Q: The target is the excreted virulence factor EspC (type VII ESX diderm) from Nocardioides: MGASLEELLKGGLTEVPPIADAFTNASTTLSGISTGGMFADGGPFDSNNPKEAMASLMSAMASSTQKSGAVLDDVAQALVTTARDFAKTDDEIRRAFIAAGGTLA

The starting minibinder is: MAFAKTIFEAIKDILKALKKLKVAEKLAKDQAPELKEQRKKIKKQMKKLLKLMKEMAEEEGESDEVLEEIEEAEEEVEELDEEEEE

Backbone model:
């Protein structure tokens, strides 16, 4: 199934970047959460196994979401590059960019 | 012991991104296997996190609003399973 220039640019400029940002933002939030930040008034409680398990899991999720965000950034770039490689004229890619949700004067 | 709002904000962002990840998988066939692997991994981690949050909220025993928010997130994760028929 071949994608049109509009579909490629829409994916690379409009659809994928917000997804990448969502993963990256979530990773930053998870990485910034300390034991105190996980609980609104929690102080450290070293004998609390569930608290330790949550911290470990949140760290693993931060790593996974960061990786997914990075892969999605690469996807967005690849979609734009593919559209530019398929475009025959500057007018063709300009029209596709505008149709994909770009705003050009 | 009350969970910080920032945990729920991160959970909502991840769920939103997971729901939309299929768009990227359809558009980028070269990266689709890696994206599918990451999606499954994050989904599994999310299920574990929500289960643990639910157990802790039940142990502390108190806010129906927190339990409902956790259960809503669990339902969204289950919806992801239904949408990802192979």
């Amino acid at each position: 199934m071949g994608a049109s220039l509009e579909e490629l640019l829409k994916g690379g400029l409009t659809e994928v970047p917000p997804i990448a940002d969502a993963f990256t933002n979530a990773s930053t939030t998870l990485s910034g959460i300390s034991t105190g930040g996980m609980f609104a008034d929690g102080g450290p409680f070293d004998s609390n196994n569930p608290k330790e398990a949550m911290a470990s899991l949140m760290s693993a999720m931060a790593s996974s979401t960061q990786k997914s965000g990075a892969v999605l950034d690469d996807v967005a770039q690849a979609l734009v590059t593919t559209a530019r490689d398929f475009a025959k004229t500057d007018d063709e890619i300009r029209r596709a960019f505008i149709a994909a949700g770009g705003t050009l004067a | 012991m009350a969970f910080a709002k920032t945990i729920f904000e991160a959970i909502k962002d991840i769920l939103k991104a997971l729901k939309k990840l299929k768009v990227a998988e359809k558009l980028a066939k070269d990266q689709a296997p890696e994206l599918k692997e990451q999606r499954k991994k994050i989904k599994k981690q999310m299920k574990k996190l929500l289960k643990l949050m639910k157990e802790m909220a039940e142990e502390e025993g108190e806010s129906d609003e927190v339990l409902e928010e956790i259960e809503e997130a669990e339902e969204e994760v289950e919806e992801l399973d239904e949408e990802e028929e192979e």

A: All structures and binding effects described here are computed, not measured.

Q: What does L18A do to the binder?

A: Computed binding goes down. L18, in the binder's first helix, rests against target F23, which alanine hardly reaches. The longer side chain probably helps cover that aromatic ring.

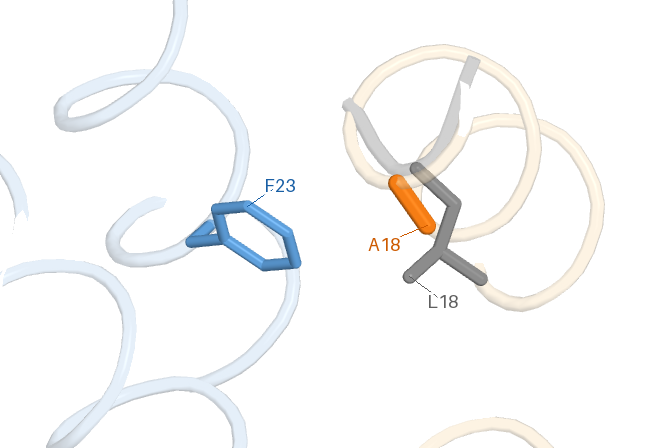
Binder substitution L18A beside target F23, with the old side chain gray, the new one orange and target residues blue. In every panel, a dashed line is a polar contact in that particular model; the text follows the consensus of the predictions, so the two can differ.

Q: What about A10F+Q45L+L49F?

A: Predicted affinity decreases. Binder F10 exchanges target T29 for A26 and M61, while F49 exchanges target L57 for M58. Leucine at binder position 45 cannot keep glutamine's hydrogen bond to target S64. That loss or crowding by the new rings could be responsible.

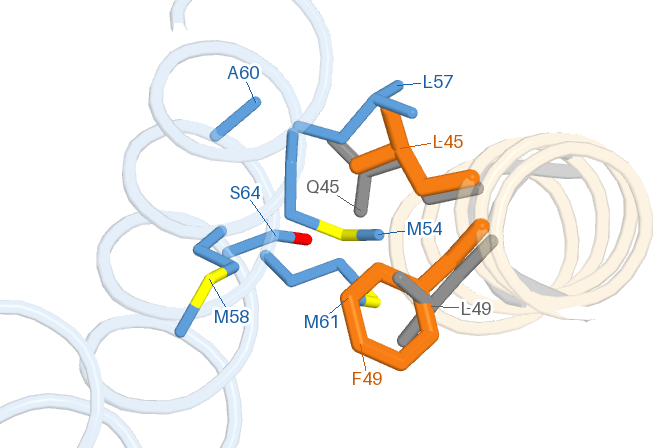
L49F and Q45L with target M54, L57, M58, A60, M61 and S64.

Q: And L35I+Q45R+K48R, all in the second helix?

A: The modelled interaction gets weaker. Binder R45 keeps the hydrogen bond to target S64 and adds one to the A60 backbone, and R48 still meets target L57. However, binder I35 only grazes target V71 and V75, where leucine lay against V71 and L72. Poorer hydrophobic packing may outweigh the added bond.

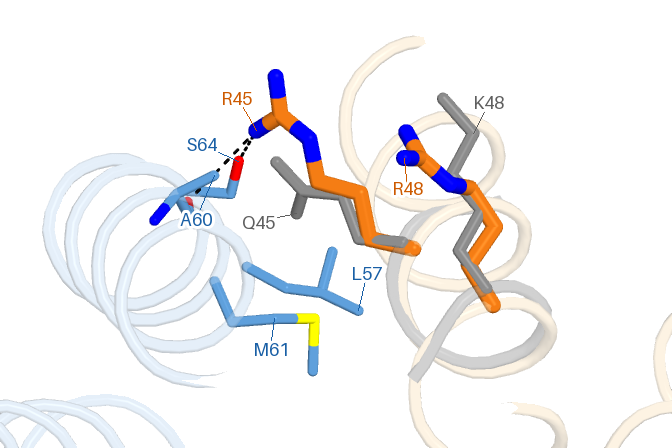
Q45R and K48R with target L57, A60, M61 and S64.

Q: How does L21E fare?

A: It is predicted to be advantageous, and this variant becomes the best design so far. Leucine in the first helix touched target F23 and L72; glutamate keeps only F23. Binder I14 also shifts from target T65 toward L30 and M61. The contacts do not clearly explain the gain.

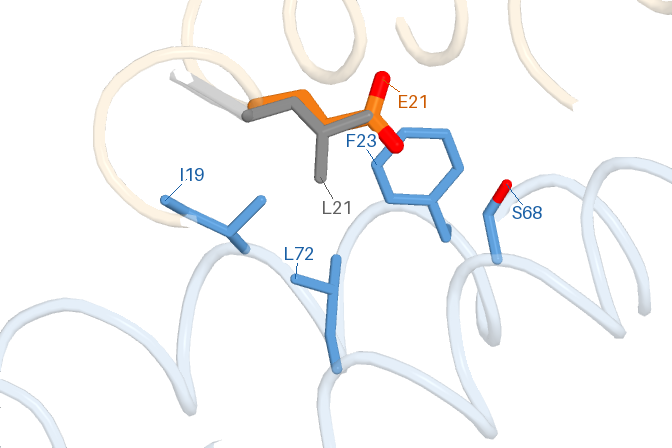
L21E with target I19, F23, S68 and L72.

Q: What if that glutamate becomes lysine, E21K?

A: Predicted affinity decreases sharply. Lysine keeps target F23 and adds a hydrogen bond to S68, but binder A4 loses its backbone bond to target M38. Charge reversal may matter more than the new bond.

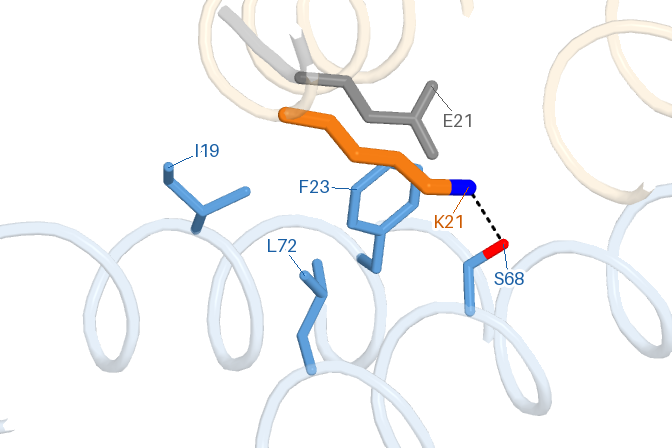
E21K with target I19, F23, S68 and L72.

Q: What happens with Q31Y?

A: Computed binding goes up, so Y31 is carried forward with E21. Near the start of the second helix, glutamine touched target V71 and V75. Tyrosine also reaches D74 and A78, suggesting that a broad ring covers this stretch of target helix better.

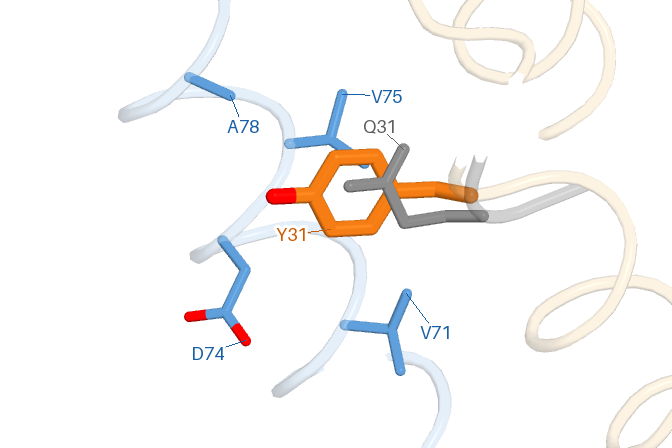
Q31Y with target V71, D74, V75 and A78.

Q: How about L18R+E21T+L49F?

A: The combination is predicted to be damaging. Binder R18 has little hold on target F23, and T21 keeps F23 but loses L72. Binder F49 adds target M61 to M54, L57 and M58. Losing leucine 18 or glutamate 21 is a plausible cause, although neither is isolated here.

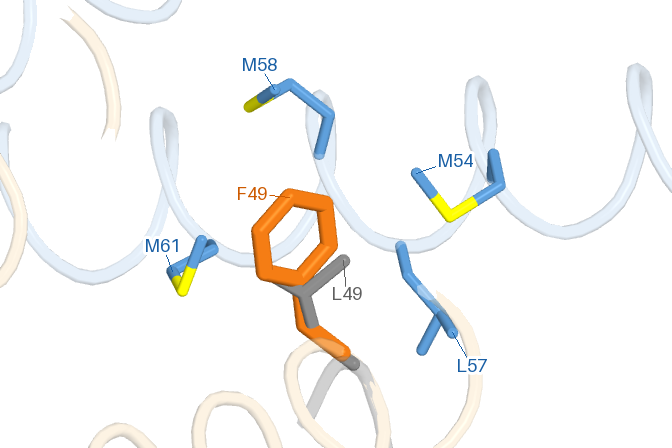
L49F with target M54, L57, M58 and M61.

Q: What does restoring leucine with E21L do?

A: The modelled interaction gets much weaker. In the best design so far, binder E21 touches target F23 and L72, whereas leucine keeps only L72. Despite these hydrophobic neighbors, glutamate is again favored, perhaps for its charge.

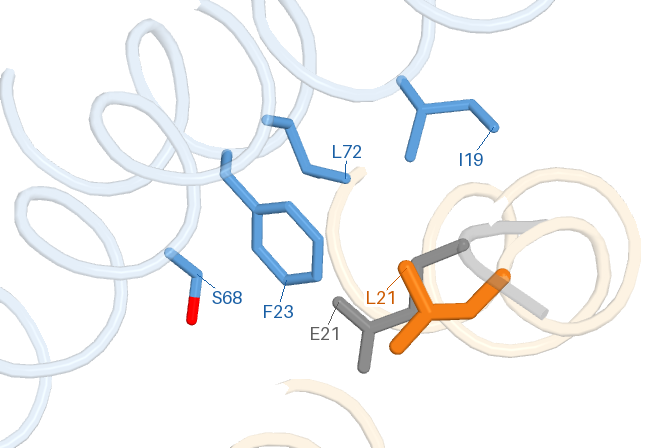
E21L with target I19, F23, S68 and L72.

Q: And E34H+L49E+M56F?

A: Computed binding goes down steeply. Binder H34 still meets target V71, but F56 leaves target P50 and M54 for F45. Binder E49 loses target M54 and L57 and sits against M58 and M61. Placing a charge in this hydrophobic patch is probably costly, though the other substitutions may contribute.

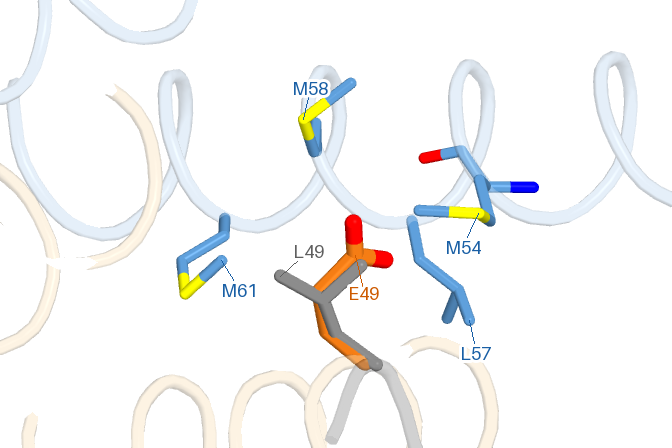
L49E with target M54, L57, M58 and M61.

Q: What comes of A10V+Q38R+M56I?

A: Predicted affinity increases, and all three join the best design so far. Binder V10 adds target A26 to T29 and L30, and R38 adds target V71 to K67. Binder I56 keeps target P50 and trades M54 for F39 and K51. Backbone hydrogen bonds also return from binder A2 and A4 to target A40 and M38. Fuller packing may explain the gain, but no single substitution can be credited.

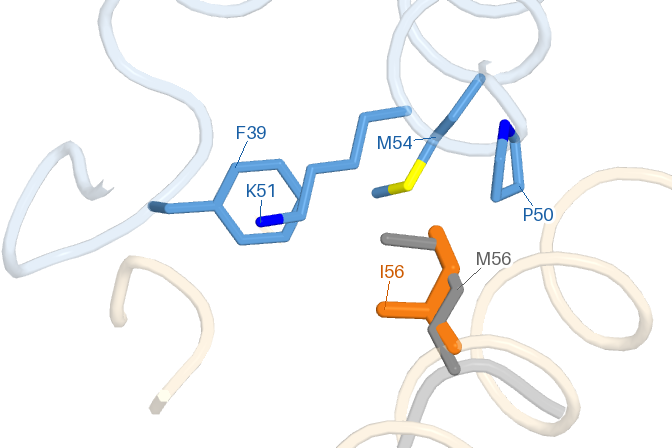
M56I with target F39, P50, K51 and M54.

Q: What about F3I+A4L+V23L?

A: The modelled interaction gets weaker. In the binder's N-terminal loop, I3 meets target I33 and M38, whereas phenylalanine met F39 and M54. Binder positions 2 and 4 lose their backbone bonds. Binder L23 makes closer contact with target E15 than valine did, which apparently cannot offset the rearranged loop.

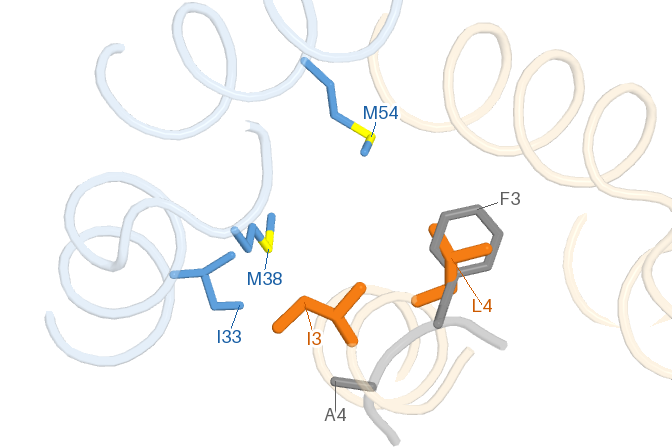
F3I and A4L with target I33, M38 and M54, the old binder overlaid on the new pose.

Q: How does M1W+L27H+L52V fare?

A: It is predicted to be highly damaging. Binder H27 keeps target L79, adds G11 and hydrogen-bonds to E15, while V52 swaps target A53 for P50. But binder W1 finds no stable partner where methionine touched target F39 and K51, and the N-terminal backbone bonds disappear. Loosening that end may dominate.

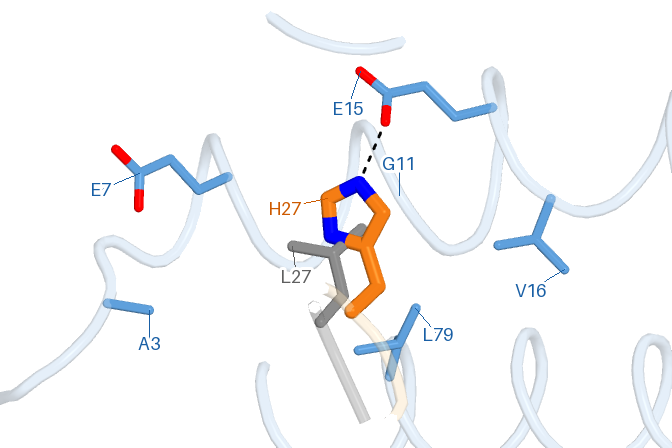
L27H with target G11, E15, L79 and nearby residues.

Q: And I7V+M46Y+L52A?

A: Computed binding goes down a long way. Binder I7 nestled among target I33, M38, M54 and M58; valine only brushes I33 and M58. Binder A52 loses target A53, while Y46 retains methionine's contact with target M61. The smaller side chains probably leave hydrophobic space unfilled.

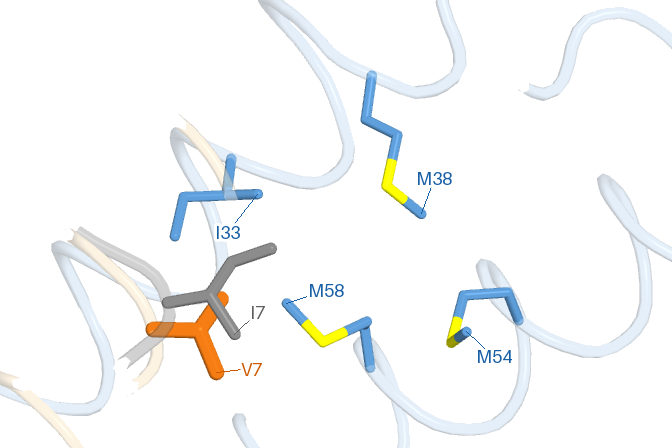
I7V with target I33, M38, M54 and M58.

Q: What does E21R do alone?

A: Predicted affinity decreases greatly. Glutamate touched target F23, but arginine makes no lasting contact, and the binder's N-terminal backbone bonds are lost. As with lysine, positive charge seems unwelcome, though no salt bridge accounts for the preference for glutamate.

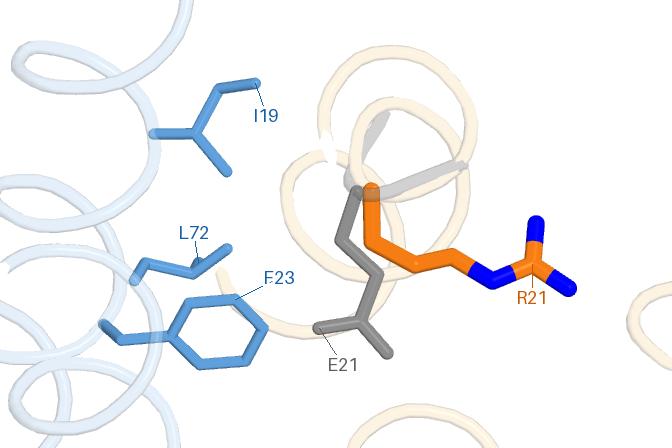
E21R with target I19, F23 and L72.

Q: What about V10A+E21R+M46E?

A: The modelled interaction gets far weaker, and the binder shifts on the target. Binder A10 keeps only target L30, R21 moves from target F23 to L72, and E46 loses target M61. Since E21R alone is predicted to be very damaging, the cost of the other substitutions is unclear.

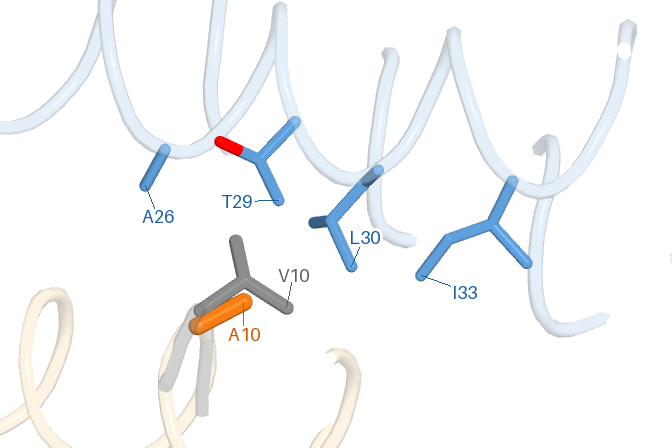
V10A with target A26, T29, L30 and I33.

Q: And E34Y+I42L+Q45W?

A: Computed binding goes down. Binder Y34 scarcely reaches target V71, which glutamate touched, while L42 retains target F23, S64 and T65. Binder W45 adds target A60 but loses the hydrogen bond to S64, which binder R38 now bonds instead. Binder F3 also leaves target F39 and M54. The bulky rings may fit poorly, but the cause is unresolved.

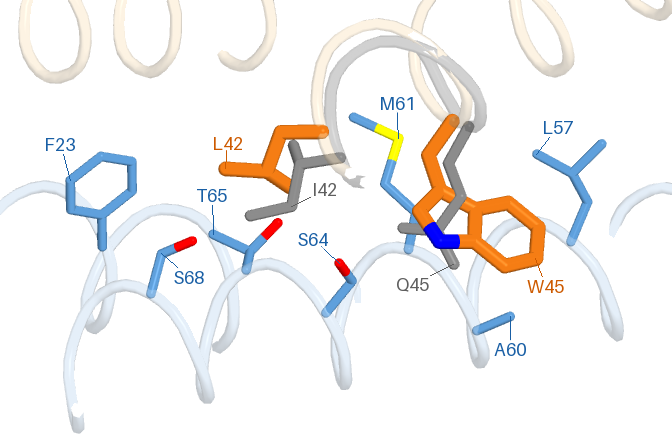
I42L and Q45W with target F23, L57, A60, M61, S64 and T65.

Q: Which design is best overall?

A: The one carrying A10V+L21E+Q31Y+Q38R+M56I. Its predicted affinity is far higher than the starting design's, and its interface is modelled with confidence.

Its sequence is: MAFAKTIFEVIKDILKALKKEKVAEKLAKDYAPELKERRKKIKKQMKKLLKLMKEIAEEEGESDEVLEEIEEAEEEVEELDEEEEE

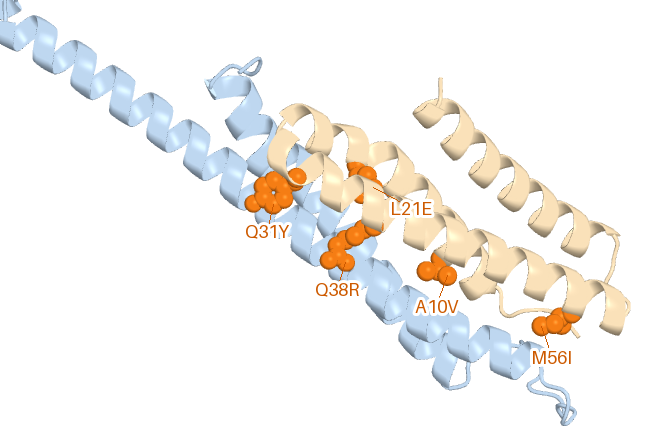
The final complex, with the target pale blue, the binder pale orange and side chains that differ from the start as orange spheres.

Q: What does this target want from a binder?

A: The predictions favor two helices presenting well-fitted hydrophobic side chains. Binder I7, M46, L49 and L52 cover the patch around target M54, L57, M58 and M61. Binder L18 and I42 meet target F23, and L35 meets target V71 and L72. The binder's N-terminal loop lies against target F39, with backbone bonds to M38 and A40.

Single substitutions give the clearest preferences: leucine over alanine at binder position 18, glutamate over leucine, lysine or arginine at 21, and tyrosine over glutamine at 31. V10, R38 and I56 are favored as a group.

Less certainly, since the evidence comes from combined substitutions, the predictions argue against shrinking binder positions 7 and 52, charging 46 or 49, replacing Q45, or disturbing the N-terminal loop. An extra hydrogen bond does not by itself ensure stronger predicted binding.